Q: A lone cysteine sits among the serines and leucines of a helix at the binding site on glucosamine 6-phosphate N-acetyltransferase from Alismatales. The binder is a nanobody, numbered sequentially like its target.

Target: MEDEIPKHNHDREVDGDLLIRRLEVTDKSKGFLKVLSQLSPCDSISDSEFLTQFSLICSHGDDHVIAVVEDRKSGKIVATGSVFVEKKFIHGCSKVGHIEDVVVDRESRGKKLGQMVLNYLVEHAKKMDCYKVILDSLVDTAGFYKKNGFVEKDVHLVMYF

Starting nanobody: DVQLVESGGGLVQPGGSLRLSCAASGDISSINFMGWYRQAPGKQRELVATIVSRSGVLYADSVKGRFTISRDNAKNTVYLQMNSLRPEDTAVYYCNALEIKGGGIIVNYWGQGTLVTVSS

A model of the two together, with the target as the first chain:
Amino acid sequence: MEDEIPKHNHDREVDGDLLIRRLEVTDKSKGFLKVLSQLSPCDSISDSEFLTQFSLICSHGDDHVIAVVEDRKSGKIVATGSVFVEKKFIHGCSKVGHIEDVVVDRESRGKKLGQMVLNYLVEHAKKMDCYKVILDSLVDTAGFYKKNGFVEKDVHLVMYF
Amino acid sequence: DVQLVESGGGLVQPGGSLRLSCAASGDISSINFMGWYRQAPGKQRELVATIVSRSGVLYADSVKGRFTISRDNAKNTVYLQMNSLRPEDTAVYYCNALEIKGGGIIVNYWGQGTLVTVSS
């Protein structure tokens, strides 16, 4: 089988030993879920569940991007974040980017990894012609996002099932 | 449409080896992943190994270091080399091909399965 998921070389950015790129299926073995679980439980996902979910996300192409930062020295994932592009009728059939699941490995502080992930996702939303990008933030982390151009706009409301 | 034909199953003693083969035919240009799953009696089907064209391989933890997946692109065939076999590896092994169609849709293709029995 010679087919593979297309890769866009312009989607890879290097900063010293750090590589930011889209999630690859093999990133499960590079600690991706261990980093993500620092945000919320996900480290019990089986290999088949991971492959299925990865494939479903990939089926949305550029509308659903998971970015990872790989430390090339260790070969490990040290940060991640995602953006989903919502198509809308308002604003002349425009688009809104939704940033979710931004997490930096707690042992990799001081490398501006959160900013690196955020910039990558915001640039993707811009390339998709989104008229805005939005996220929800904890009070303790809101300062980070405000330093990166976000402003408070609305309240976040949730209904759990 | 995609057809998958497995071969290589059989009876083997603990510590032995088997090599499974899966030949793919049909509209295979759109296949993203190929690999092997297994299902033991009374258990759910589980991933054993999967291979992507150039991104490497994913192995279940229970088989790492013992099993090797490989691909012969000229023959459109995927192999599973199973070494140091244990009774716990006894299962029906299924070849799988996964196609990412887009728009929230994925398609899995399955072979009919080949029985591997590891017993004294």
């Amino acid at each position: 089988m010679e087919d593979e998921i297309p890769k866009h070389n312009h989607d890879r950015e290097v900063d010293g030993d750090l590589l930011i790129r889209r999630l690859e299926v093999t990133d499960k073995s590079k600690g991706f879920l261990k980093v993500l679980s620092q945000l919320s439980p996900c480290d019990s996902i089986s290999d088949s569940e991971f492959l299925t979910q990865f494939s479903l996300i990939c089926s949305h192409g550029d509308d659903h991007v998971i970015a990872v930062v790989e430390d090339r020295k260790s070969g490990k994932i040290v940060a991640t974040g995602s953006v989903f592009v919502e198509k809308k009728f308002i604003h002349g059939c425009s688009k809104v980017g939704h940033i979710e699941d931004v997490v930096v490995d707690r042992e990799s502080r001081g490398k501006k990894l959160g900013q690196m992930v955020l910039n990558y996702l915001v640039e993707h939303a811009k390339k998709m012609d989104c008229y805005k990008v939005i996220l929800d933030s904890l009070v303790d982390t809101a300062g980070f996002y405000k330093k990166n151009g976000f402003v408070e706009k609305d309240v976040h409301l949730v209904m759990y099932f | 449409d995609v057809q998958l034909v497995e071969s290589g199953g059989g009876l083997v003693q603990p510590g032995g080896s088997l090599r499974l083969s899966c030949a793919a035919s049909g509209d295979i240009s759109s296949i993203n992943f190929m690999g092997w799953y297994r299902q033991a009696p009374g258990k759910q089907r589980e991933l054993v190994a999967t291979i992507v064209s150039r991104s490497g391989v994913l192995y279940a933890d229970s088989v790492k270091g013992r099993f090797t997946i490989s691909r012969d692109n000229a023959k459109n065939t995927v192999y599973l080399q199973m070494n140091s076999l244990r009774p716990e590896d006894t299962a029906v092994y299924y070849c799988n091909a996964l196609e990412i169609k887009g728009g929230g849709i994925i398609v899995n293709y399955w072979g009919q399965g080949t029985l591997v029995t590891v017993s004294s």

What evidence is there to go on?

A: The structures and the changes in binding are all computational predictions, not measurements.

Q: The first variant has methionine in place of Ile28, threonine in place of Ser30, histidine in place of Phe33 and phenylalanine in place of Ile100. The first two positions lack steady contacts. Phe33 meets target Ile5, Val25, Leu51 and Phe54; Ile100 meets target Ile5, Ser55, Cys58 and Ser59. Is binding expected to rise or fall?

A: Fall, most likely, so the start remains the current lead. His33 keeps target Leu51 and hydrogen-bonds to target Ser55, but both aromatic replacements lose Ile5 and the pose shifts. No single substitution can be blamed.

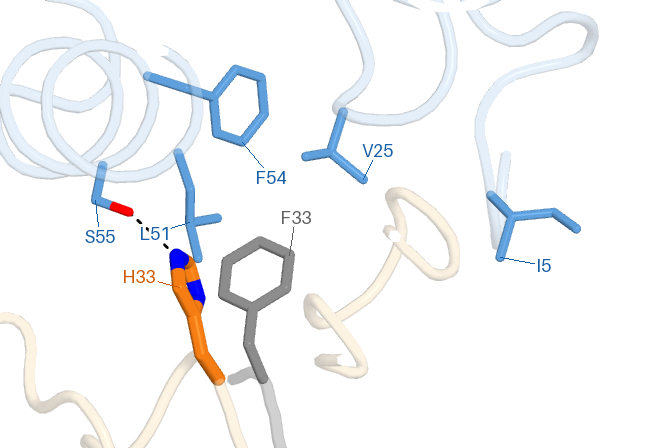
Histidine in place of Phe33 near target Val25, Leu51 and Ser55, with the old side chain gray, the new one orange and target residues blue. Here and below, any dashes link polar atoms that lie close in one sampled model; the text counts only contacts that most of the models share.

Q: With only serine in place of Phe33, the CDR1 residue against those four hydrophobic target residues, is predicted binding going to be worse?

A: No, it is predicted to be better, making this the current lead. Ser33 only grazes target Leu51, but the nanobody resettles, with its Asn32 hydrogen-bonding to target Ser55 and its Tyr37 to target Ser48. Removing the ring probably permits a better overall fit.

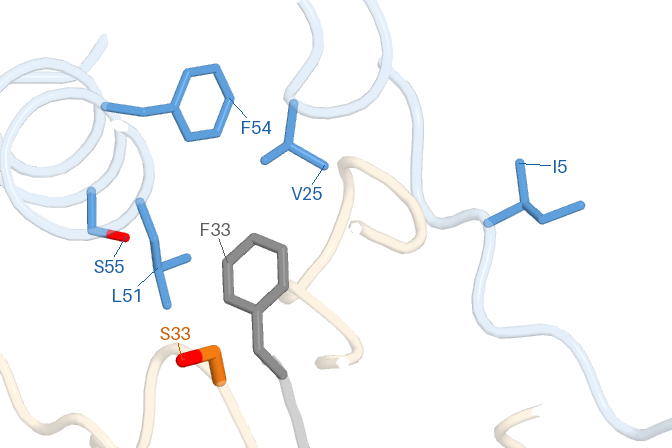
Serine in place of Phe33, with target Ile5, Val25, Leu51 and Phe54.

Q: Val57 in CDR2 brushes target Val25 and Thr26. Does isoleucine in place of Val57 reduce modelled affinity?

A: No, predicted affinity seems steady, and the lead stays. Isoleucine adds only a faint touch on target Asp3, presumably too little to matter.

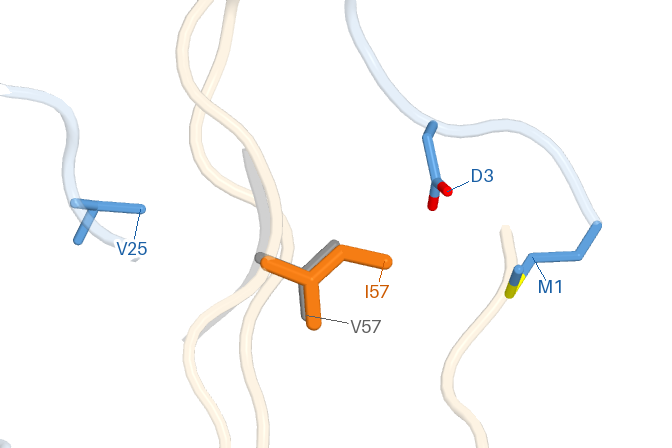
Isoleucine in place of Val57, near target Asp3 and Val25.

Q: Ile100 in CDR3 rests on target Ser55 and Ser59. Is complex formation favored or disfavored by valine in place of Ile100?

A: Neither, by prediction, so Ile100 stays. Valine reaches both serines, suggesting that the smaller branched side chain suffices.

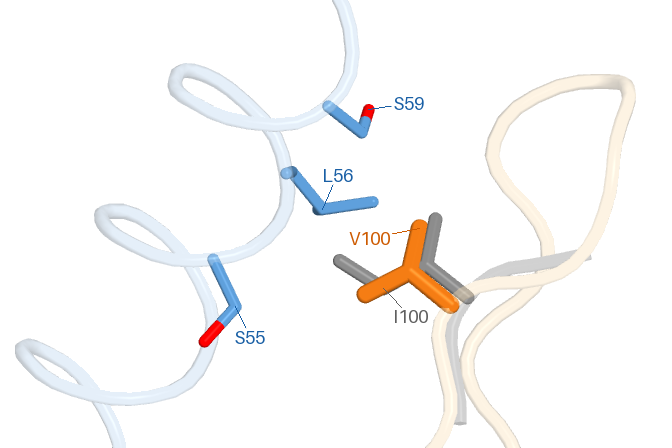
Valine in place of Ile100, beside target Ser55 and Ser59.

Q: Asn32 hydrogen-bonds to target Ser55, and Gly56 skims target Val25. What is the impact of threonine in place of Asn32 with phenylalanine in place of Gly56?

A: Predicted binding strength decreases sharply, and no reliable pose emerges. A lost hydrogen bond or a crowded CDR2 turn could be responsible.

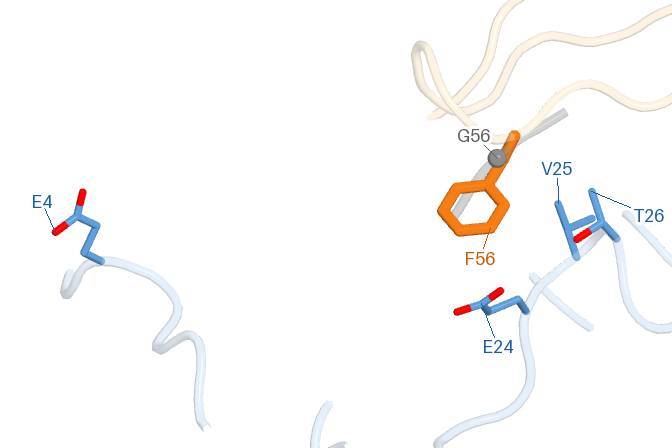
Phenylalanine in place of Gly56, near target Glu24, Val25 and Thr26.

Q: Next come phenylalanine in place of Thr50, lysine in place of Ile51, and leucine in place of both Gly56 and Gly104. Thr50 contacts target Leu51, Ile51 has no steady partner, and the glycines graze target Val25 and Leu56 respectively. Is this predicted to bind more tightly than the current lead?

A: No, modelled binding is far weaker, with no trustworthy pose. The added bulk may not fit, though the four effects cannot be separated.

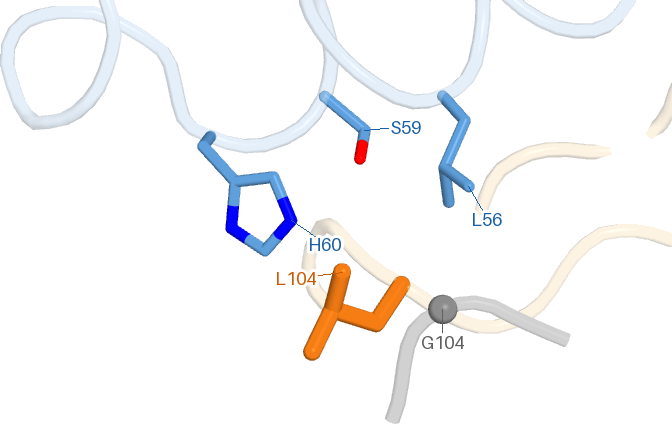
Leucine in place of Gly104, overlaid on the earlier pose near target Leu56, Ser59 and His60.

Q: The nanobody's Ser55 hydrogen-bonds to the backbone of target Val25 and lies against that residue and Phe54. Would arginine in place of Ser55 be expected to raise or lower binding?

A: It is predicted to lower it. Arginine reaches target Phe54 and Cys58 but gives up Val25 and the hydrogen bond. A short hydroxyl side chain seems better matched to that backbone.

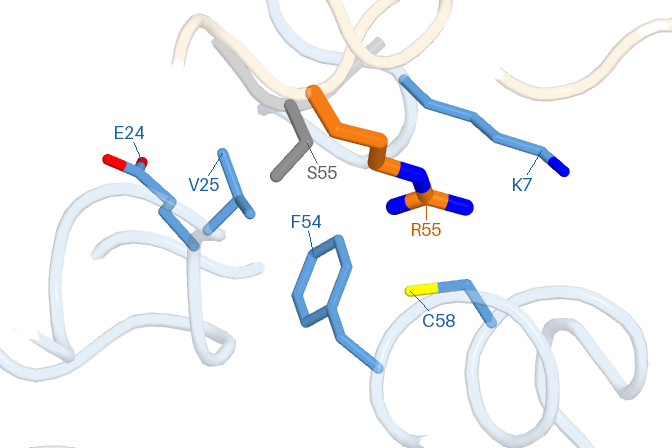
Arginine in place of Ser55, with target Val25, Phe54 and Cys58.

Q: Ser33 and Leu98 both lightly touch target Leu51, and Leu98 also brushes target Ser55. With phenylalanine in place of each, is modelled binding going to be worse?

A: Yes, far worse in the prediction, which finds no dependable pose. Phe33 fits in the starting design, so two rings together may overcrowd target Leu51.

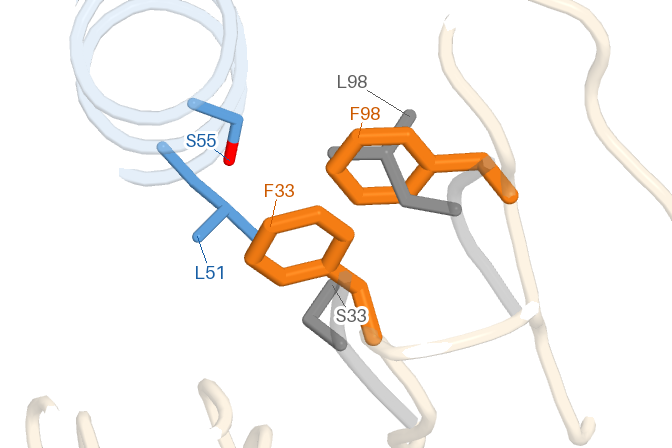
Phenylalanine in place of Ser33 and Leu98, near target Leu51 and Ser55.

Q: Take methionine in place of Asn32, proline in place of Ser53, isoleucine in place of Val57 and aspartate in place of Gly104. Asn32 bonds to target Ser55, Ser53 has no steady partner, Val57 grazes target Val25 and Thr26, and Gly104 grazes target Leu56. Does predicted affinity drop?

A: No, computed affinity increases, and all four enter the current lead. Met32 lies along target Ser55, Cys58 and Ser59, while Asp104 and the nanobody's Gly103 backbone reach target His60, the latter by a hydrogen bond. Methionine's flexible chain plausibly suits these small helix residues, but the credit belongs to the group.

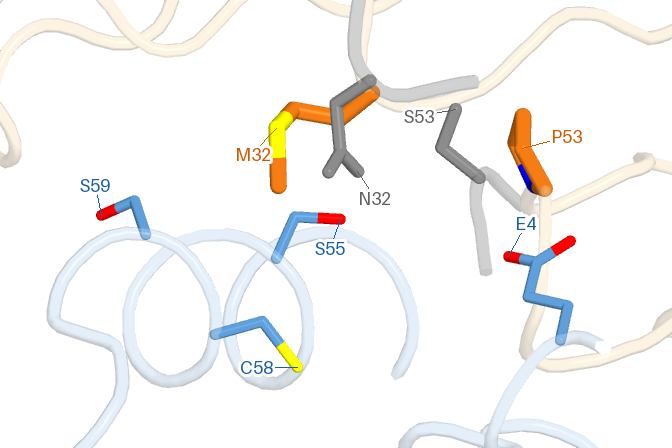
Methionine in place of Asn32 and proline in place of Ser53, with target Glu4, Ser55, Cys58 and Ser59.

Q: Now consider tyrosine in place of Met32, asparagine in place of Arg54, valine in place of Gly103 and threonine in place of Ile106. Met32 and Gly103 make the contacts just described, Arg54 brushes target His8, and Ile106 covers target Thr52 and Leu56. Is the complex favored or disfavored?

A: Strongly disfavored, the model suggests. Tyr32 contacts only target Phe54, Thr106 loses target Thr52, and the nanobody's Tyr37 and Ser55 lose their hydrogen bonds. New bonds from its Asp104 apparently cannot compensate.

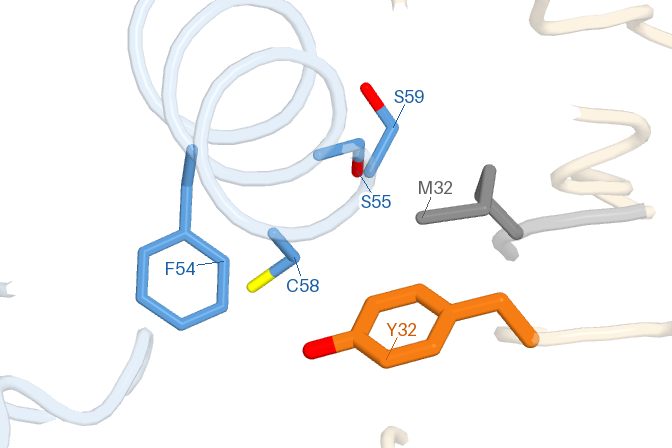
Tyrosine in place of Met32, near target Phe54, Ser55, Cys58 and Ser59.

Q: What is the impact of just leucine in place of Ile106, the residue over target Thr52 and Leu56?

A: Predicted binding strength decreases. Leucine keeps both partners, but the nanobody's Tyr37 loses its bond to target Ser48, and its Leu98 leaves target Leu51. The different branching may nudge the interface out of alignment.

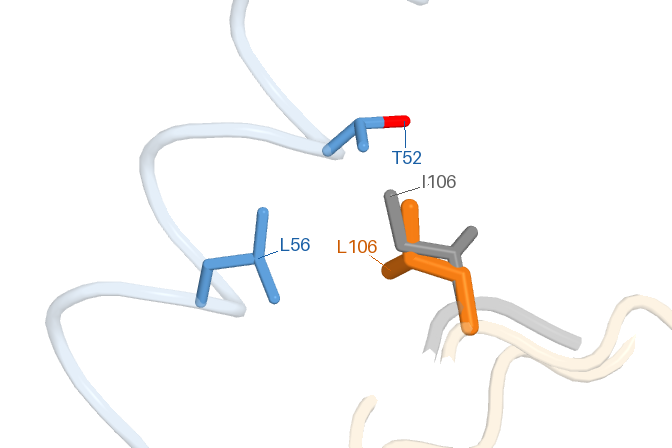
Leucine in place of Ile106, against target Thr52 and Leu56.

Q: Neither Met34 nor Gly102 steadily touches the target. With isoleucine in place of Met34 and proline in place of Gly102, is computed binding tighter?

A: Yes, it is predicted to be tighter, and this becomes the current lead. Neither new residue makes steady contact, but the nanobody's Ser33 settles on target Leu51, and its Asp104 rests on Leu56 and takes over from Gly103 in bonding to His60. The effect looks indirect, perhaps through a stiffer CDR3 or altered core packing.

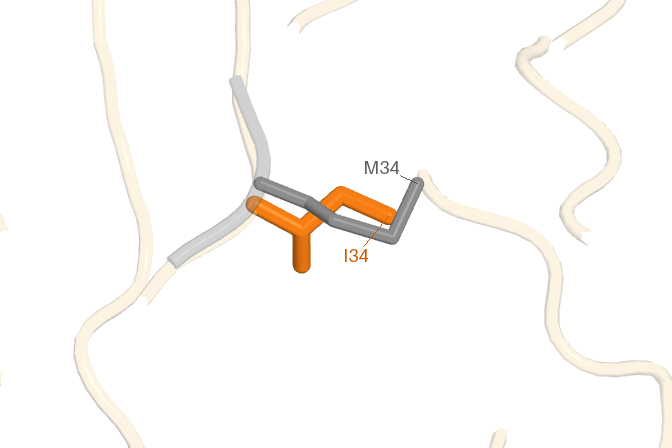
Isoleucine in place of Met34, with no target residue close enough to show.

Q: Given those contacts of Ser33 and Asp104, would tyrosine in place of Ser33 with glycine in place of Asp104 be expected to raise or lower binding?

A: Lower it greatly, the model predicts. Tyr33 touches target Leu51 and Ser55, but the His60 bond disappears and the nanobody's Leu58 leaves target Lys28 and Asp47. Both the ring's bulk and the missing carboxylate may contribute.

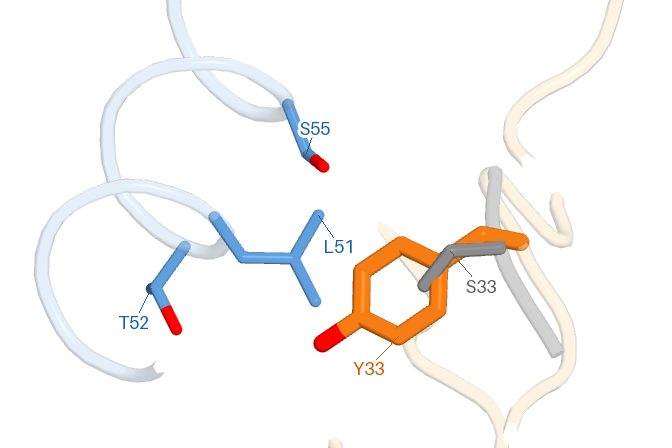
Tyrosine in place of Ser33, near target Leu51, Thr52 and Ser55.

Q: Leu58 sits against target Val25, Lys28 and Asp47. Is the variant with arginine in place of Leu58 expected to bind worse?

A: Yes, much worse by prediction, with no credible pose. Although target Asp47 offers an opposite charge, arginine may be repelled by Lys28 and suit Val25 poorly.

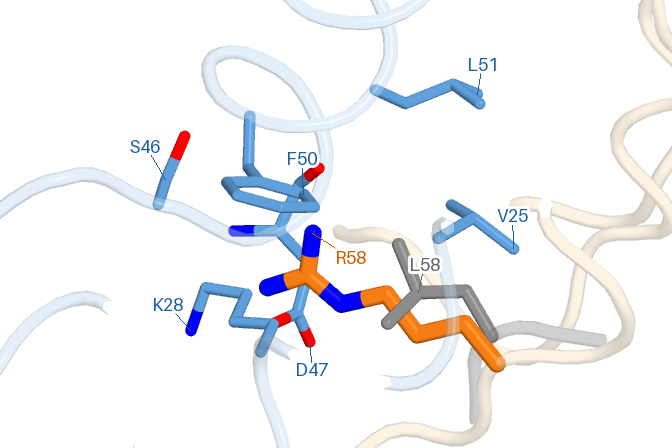
Arginine in place of Leu58, overlaid on the earlier pose near target Val25, Lys28 and Asp47.

Q: Gly56 skims target Asp3, Val25 and Thr26. Does threonine in place of Gly56 reduce predicted affinity?

A: Yes, computed affinity falls steeply. Threonine presses on target Val25, while the nanobody's Ser33 and Leu58 lose contacts and its Arg54 nears the like-charged target Arg22. This turn probably needs glycine's small size or backbone freedom.

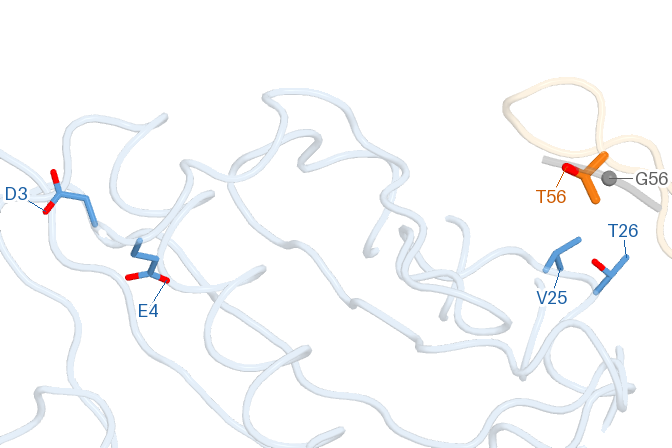
Threonine in place of Gly56, near target Asp3, Val25 and Thr26.

Q: Met32 spans target Ser55, Cys58 and Ser59, and Val52 meets target Val25. Is the complex favored by leucine in place of Met32 with tryptophan in place of Val52?

A: It is predicted to be heavily disfavored. Leu32 keeps only target Ser55, while Trp52 trades Val25 for target Phe54, Ser55 and Cys58. The large ring may intrude on the space methionine fills in the lead.

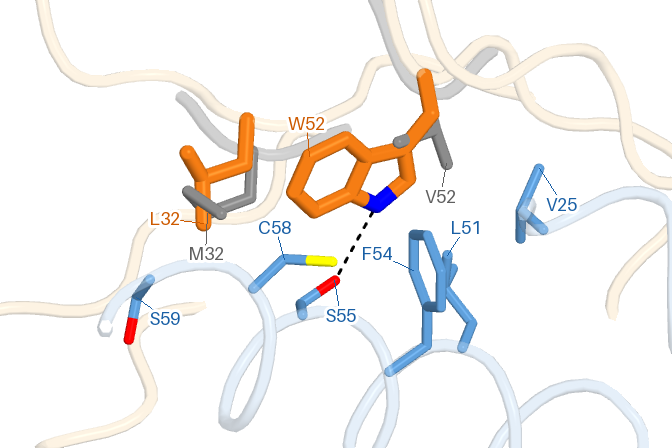
Tryptophan in place of Val52 and leucine in place of Met32, with target Val25, Phe54, Ser55 and Cys58.

Q: Gly56 lightly touches target Asp3, Val25 and Thr26, and Ile57 contacts target Glu4. What is the impact of methionine in place of Gly56 with tyrosine in place of Ile57?

A: Modelled binding strength decreases. Met56 reaches target Glu24 and Phe54, but Tyr57 loses Glu4, and the shifted pose pulls the nanobody's Ser33 off target Leu51. This again fits a turn that prefers glycine.

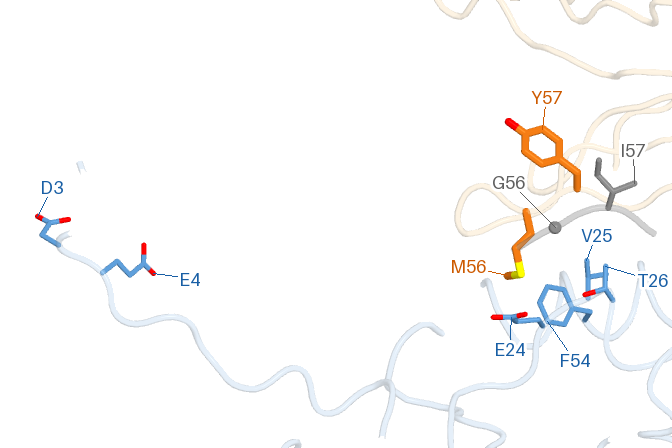
Methionine in place of Gly56 and tyrosine in place of Ile57, with target Glu4, Glu24, Val25 and Phe54.

Q: Which design comes out best overall?

A: The lead carrying Met32, Ser33, Ile34, Pro53, Ile57, Pro102 and Asp104. It is predicted to bind far better than the start, with a confidently modelled interface.

Final nanobody: DVQLVESGGGLVQPGGSLRLSCAASGDISSIMSIGWYRQAPGKQRELVATIVPRSGILYADSVKGRFTISRDNAKNTVYLQMNSLRPEDTAVYYCNALEIKPGDIIVNYWGQGTLVTVSS

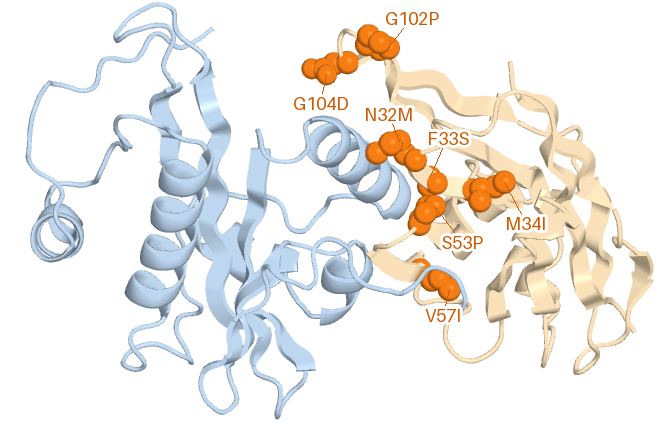
The final complex, with the target pale blue, the nanobody pale orange and side chains that differ from the start as orange spheres.

Q: What does this target want from a binder?

A: The predictions favor modest, mostly nonpolar side chains along the target helix. Target Leu51 is surrounded by the nanobody's small Ser33 and its Leu47, Thr50 and Leu98. Flexible Met32 and a branched residue at 100, isoleucine or valine, cover the stretch from target Ser55 to Ser59, with Ile106 over target Thr52. The nanobody's Val52 and Leu58 give target Val25 aliphatic partners.

Hydrogen bonds come from the nanobody's Tyr37 to target Ser48, its Ser55 to the Val25 backbone, and its Asp104 to His60. The predictions argue against replacing Gly56, putting arginine at 55 or 58, or using leucine at 106. Every variant that adds an aromatic ring also fares worse, though always alongside other substitutions.